# Fitting an antibody Fv to a sugar-phosphate isomerase

An aspartate on a helix of the target, approached by loops from both antibody chains, lay at the center of this binding site. The target was an RpiB/LacA/LacB family sugar-phosphate isomerase from Actinomycetes. All structures and binding effects described here were computed, and none was measured.

Target sequence: MSNTVLLAYDPMGALLAEAVRETVEAAGRTVETAVGSGDRDYPGLAWQTAERVADGGYHSAILICGTGLGMSITANKVRGVRAARCTDAFSVEKARRNSDANVLALGAEVTAPAMARTLVETWLHHSFDSARSVPKLAEIARLERAGAVA

Starting Fv: VH: EVQLVESGGGVVQPGRSLRLSCAASGFTFGDYTMHWVRQAPGKGPEWVAVIYPSGSFTHSADSVKGRFTISRDNSFNTLYLQMNSLGPEDTAVYYCARMPGTRTGYEEDNTPAFWGQGTLVTVSS VL: QSVLTQPPSVSGAPGQRVTISCTGSSSNLGNGYYVHWYQQLPGRAPKLLIFDDNERPSGVPDRFSGSKSGTSASLAITGLQTEDEAYYYCQSRQGGGSSHVFGGGTKVTVL

Binder residues are labeled HC (heavy chain) or LC (light chain), and numbering is sequential along each chain.

The aspartate, target D55, met HC T33, HC Y52 and LC R93 in the starting model. CDR-H2 lay along target Q48, E51 and R52, while CDR-H3 reached toward target R82, D100 and L137. Each variant was compared with the working design, the best obtained up to that point.

## 1. LC R93→K

With LC R93→K in CDR-L3, predicted affinity fell sharply. The arginine had formed a salt bridge with target D55, hydrogen-bonded to its backbone and rested against it and G57. The lysine variant could not be placed on the target with confidence. Lysine preserves the charge, so the reach and branched hydrogen-bonding group of arginine probably mattered. The starting design was retained.

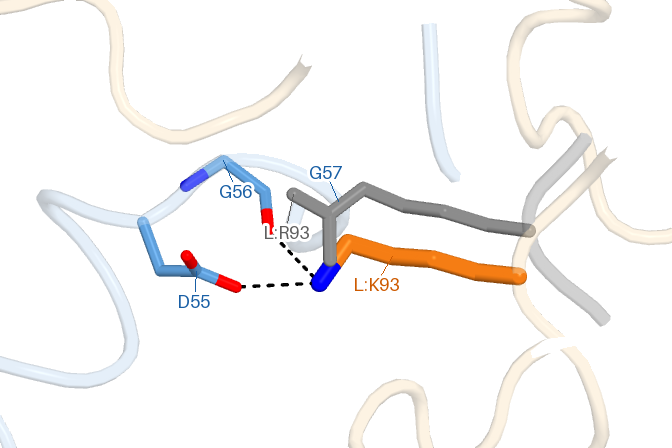
LC R93→K beside target D55, G56 and G57, with the old side chain gray, the new one orange and target residues blue. The close-ups each come from a single predicted structure, whose polar contacts are dashed; the text follows the consensus of the predictions, so the two can differ.

## 2. HC G101→S

Predicted affinity rose with HC G101→S in CDR-H3. Glycine had only grazed target D55, whereas serine settled against it, and HC R103 gained a backbone-to-backbone hydrogen bond with target A54. A small side chain may have filled spare room and steadied the loop. This variant became the working design.

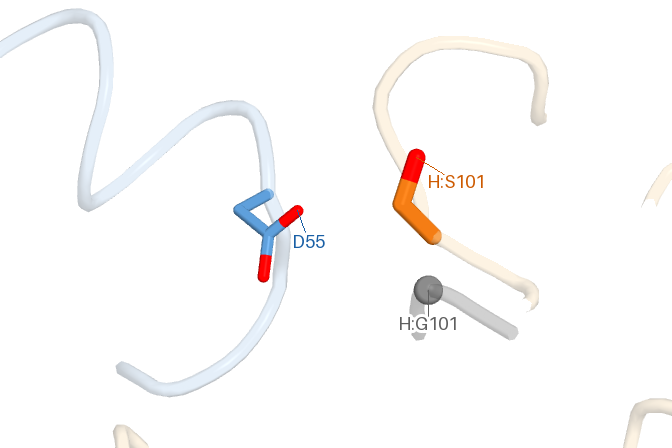
HC G101→S near target D55.

## 3. HC T102→R

The neighboring mutation, HC T102→R, gave a higher predicted affinity. Threonine had lain against target G56 and hydrogen-bonded to the backbone of A54 and G56. Arginine lost these interactions and kept only the bond between its own backbone and that of target D55, so the contacts did not explain the gain. The mutation was carried forward.

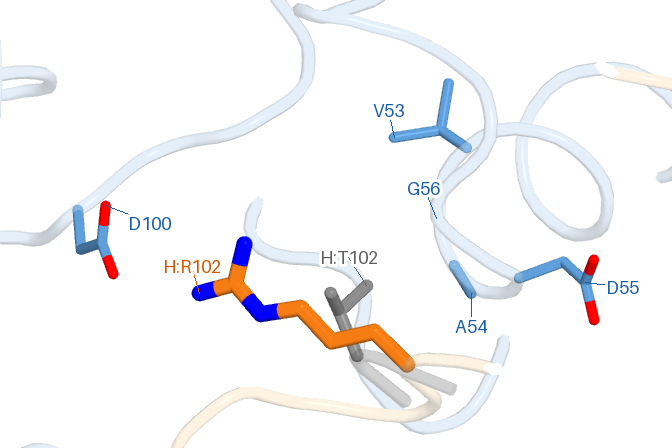
HC T102→R with target V53, A54, D55, G56 and D100.

## 4. LC S98→D

When LC S98→D was introduced in CDR-L3, predicted affinity rose. Aspartate preserved the serine's hydrogen bond to target Y58, pressed against that residue and added a salt bridge with target R52. Elsewhere, HC S54 gained contact with target W47, and the HC S56 backbone bonded to target Q48. The new charge pair plausibly outweighed any repulsion from nearby target E32. The working design now included this aspartate.

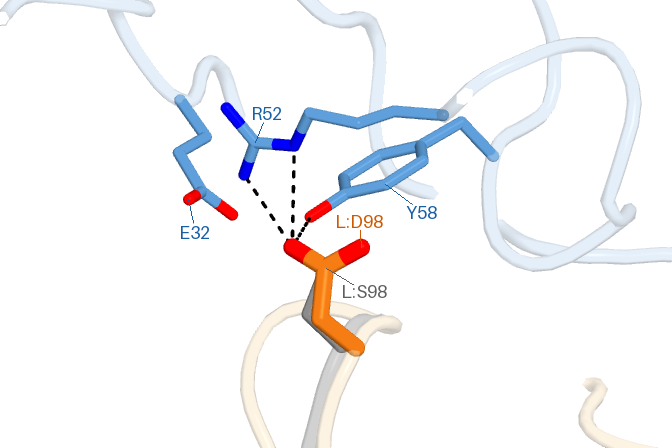
LC S98→D among target E32, R52 and Y58.

## 5. LC N31→L

LC N31→L in CDR-L1 left predicted affinity about the same. Asparagine had brushed target M1, S2 and N3. Leucine made a backbone-to-backbone hydrogen bond with target N3, and HC R102 came against target G56. Chain ends are often mobile, which may explain why a bond there brought little benefit. The mutation was not kept.

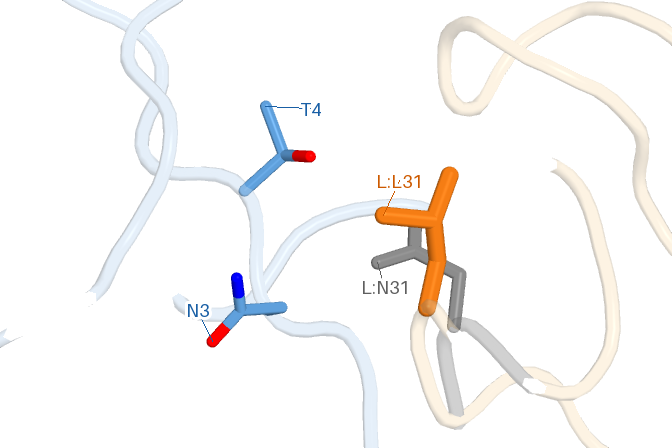
LC N31→L near target N3 and T4.

## 6. HC S101→T

Predicted affinity held steady with HC S101→T. Where serine had leaned on target D55, threonine hydrogen-bonded to both its side chain and its backbone, and HC Y106 gained contact with target V134. Such bonds often just replace bonds to water, a possible reason for the even result. Serine stayed.

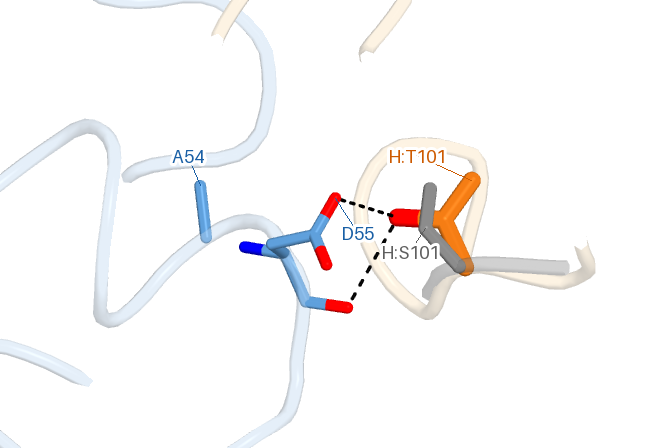
HC S101→T beside target A54 and D55.

## 7. HC S56→L

For HC S56→L in CDR-H2, predicted affinity was lower. Serine had hydrogen-bonded to target E51, touched target Q48 and bonded to it through the backbone. Leucine held no lasting contact, and HC S54 lost a hydrogen bond to target W47. A larger side chain with no hydroxyl apparently disrupted this polar network, and the variant was dropped.

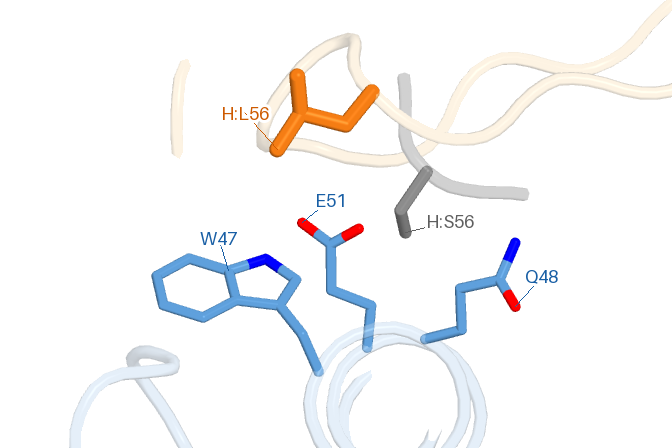
HC S56→L with target W47, Q48 and E51.

## 8. HC S54→Y

HC S54→Y, in the same loop, caused a large fall in predicted affinity. Serine had nestled against target W47 and hydrogen-bonded to W47 and E51, engaging the latter through its backbone too. With tyrosine, no reliable binding arrangement emerged. Both residues carry a hydroxyl, but the ring probably could not fit so close to the helix. The working design was unchanged.

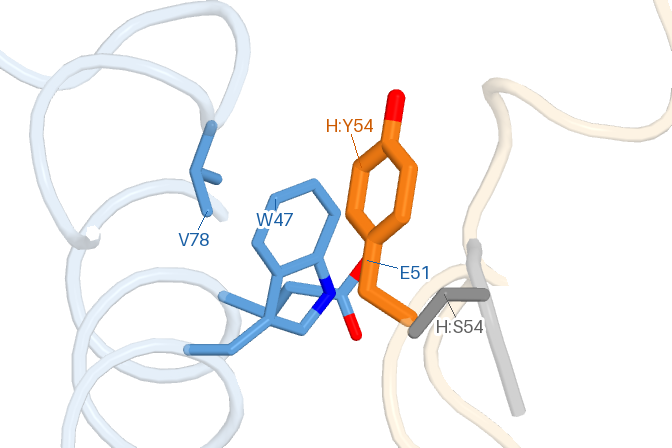
HC S54→Y, with the variant superimposed on the earlier design's pose, near target W47, E51 and V78.

## 9. HC Y52→W

Predicted affinity was much lower after HC Y52→W in CDR-H2. Tyrosine and tryptophan both lay across target E51, R52 and D55, so the contacts offered no explanation. The larger indole may have fitted the same surface less comfortably. Tyrosine was retained.

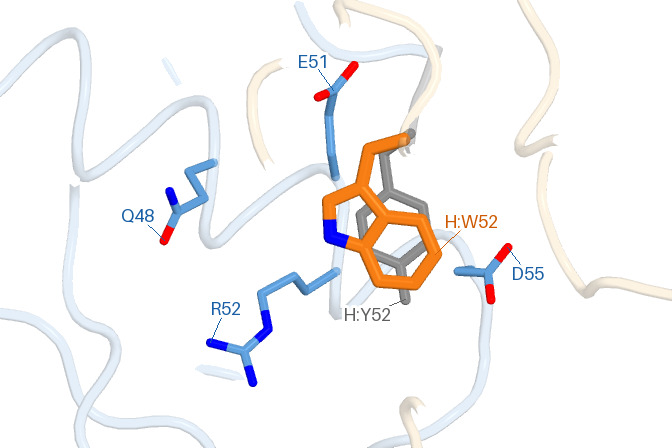
HC Y52→W beside target Q48, E51, R52 and D55.

## 10. HC P53→Y

At the next position, HC P53→Y made little difference to predicted affinity. Tyrosine kept the proline's contact with target E51 and reached target D55, hydrogen-bonding to its side chain and backbone. HC R103 came against the like-charged target R79, while HC Y106 traded target R82 and D100 for R145. Gains and losses may have canceled, and the mutation was set aside.

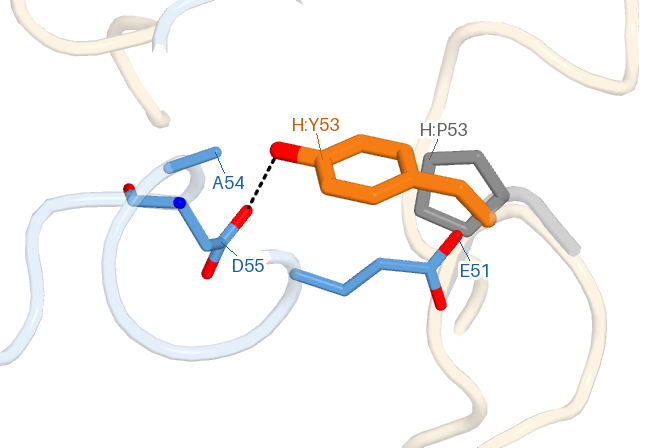
HC P53→Y with target E51, A54 and D55.

## 11. HC Y106→H

Predicted affinity was essentially unchanged by HC Y106→H in CDR-H3. Tyrosine had touched target R82, D100 and L137 and hydrogen-bonded to D100, whereas histidine found no stable partner. This suggested that the tyrosine contributed less than its contacts implied. With nothing gained, it remained in the working design.

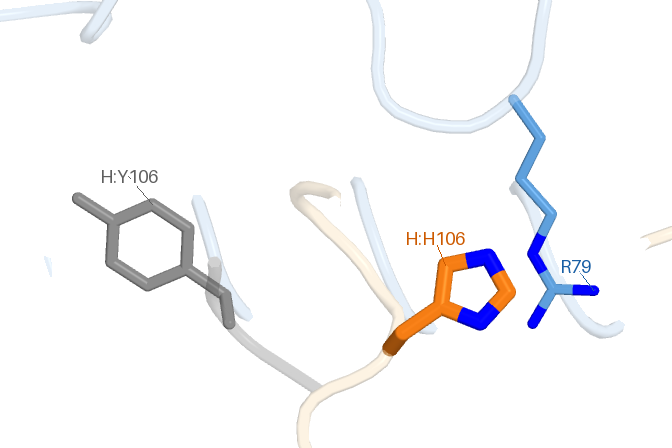
HC Y106→H near target R79, with the old binder superimposed on the new pose.

## 12. HC S101→V

The HC S101→V variant had a predicted affinity similar to that of the working design. Valine sat against target D55 as serine had, despite lacking a hydroxyl. Since serine, threonine and valine performed alike, the advantage over glycine probably came from having a small side chain, polar or not. Serine was kept.

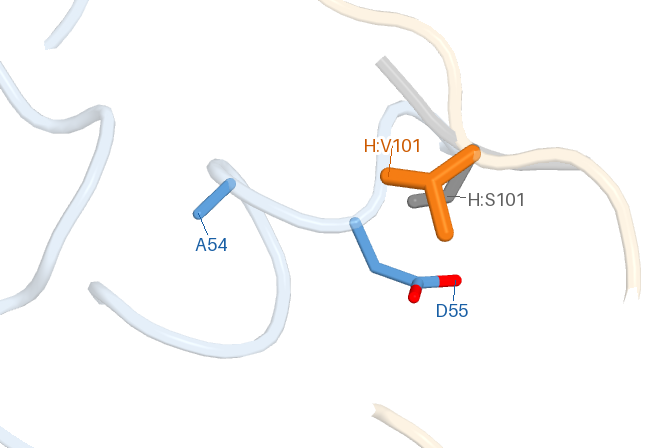
HC S101→V next to target A54 and D55.

## 13. HC R103→K

HC R103→K in CDR-H3 barely moved predicted affinity. Arginine had hydrogen-bonded to the backbone of target R79, and lysine made no persistent contact. That bond therefore seemed dispensable, in contrast to the interactions of LC R93, where the same exchange had been costly. The variant was not adopted.

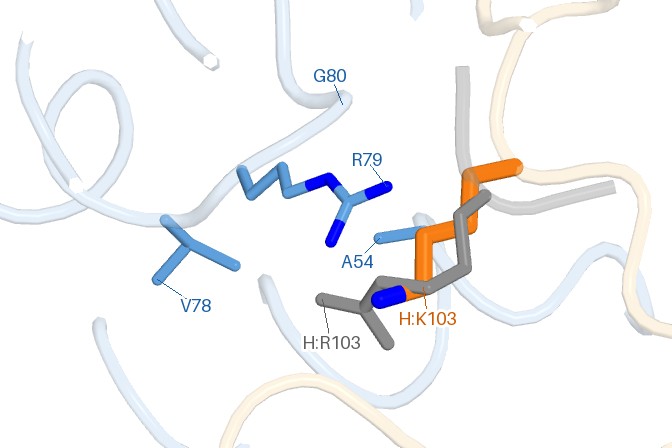
HC R103→K with target A54, V78, R79 and G80.

## 14. HC F57→E

Predicted affinity fell with HC F57→E in CDR-H2. Like phenylalanine, glutamate lay against target Q48 and R52, and it added a salt bridge with R52. HC R103 also came against target R79. However, target E51 lost its contact with HC P53 and its hydrogen bond with HC S56. The new charge pair apparently could not make up for the missing ring and the looser hold on E51. Phenylalanine stayed.

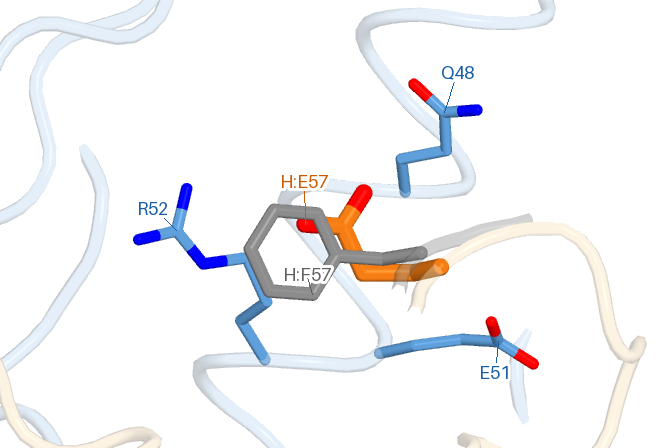
HC F57→E among target Q48, E51 and R52.

## 15. LC G97→L

With LC G97→L in CDR-L3, predicted affinity was far lower. Glycine had skimmed target G57 and Y58, while leucine met target E32. The heavy chain contacts changed too: HC T104 bonded to the backbone of target A54, and HC G105 and Y106 engaged target R79. HC Y106 left target R82 and D100, and HC S56 lost its backbone bond to target Q48. Such distant changes suggested that the added bulk had shifted the whole Fv. The mutation was discarded.

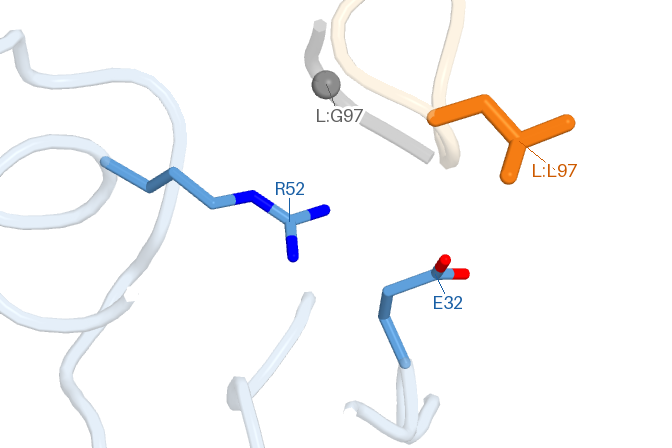
LC G97→L near target E32 and R52, with the old binder superimposed on the new pose.

## The resulting design

The best design was variant 4, combining HC G101→S/T102→R with LC S98→D. Its predicted affinity was much higher than that of the starting Fv, and its interface was modeled with confidence.

Final Fv: VH: EVQLVESGGGVVQPGRSLRLSCAASGFTFGDYTMHWVRQAPGKGPEWVAVIYPSGSFTHSADSVKGRFTISRDNSFNTLYLQMNSLGPEDTAVYYCARMPSRRTGYEEDNTPAFWGQGTLVTVSS VL: QSVLTQPPSVSGAPGQRVTISCTGSSSNLGNGYYVHWYQQLPGRAPKLLIFDDNERPSGVPDRFSGSKSGTSASLAITGLQTEDEAYYYCQSRQGGGDSHVFGGGTKVTVL

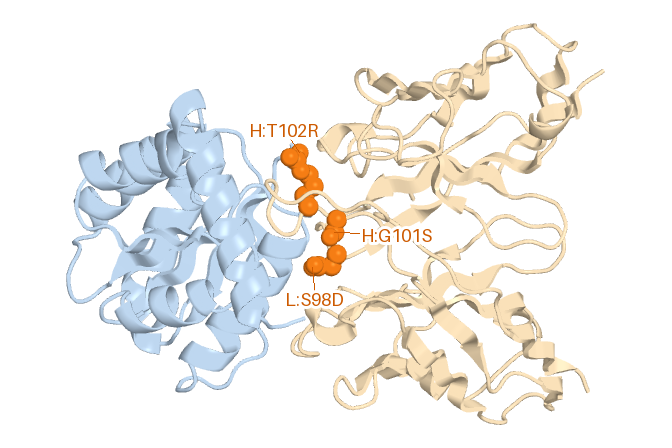
The final complex, with the target pale blue, the binder pale orange and side chains that differ from the start as orange spheres.

## What this target wants from a binder

The predictions favored a close fit to the target helix running through W47, Q48, E51, R52 and D55. Around D55, they called for arginine at LC 93, tyrosine at HC 52 and a small side chain at HC 101. Arginine was preferred to threonine at HC 102, for reasons that remained unclear. Target E51 was best served by small hydrogen-bonding serines at HC 54 and 56, and target R52 by an aromatic ring at HC 57 and an aspartate at LC 98.

The changes to avoid, by prediction, were added bulk at HC 52, 54 or 56 or at LC 97, lysine at LC 93, and glutamate at HC 57. LC 31 and HC 53, 103 and 106 tolerated the substitutions tried. Extra contacts alone did not ensure higher predicted affinity, particularly when they came at the expense of the existing hold on the helix.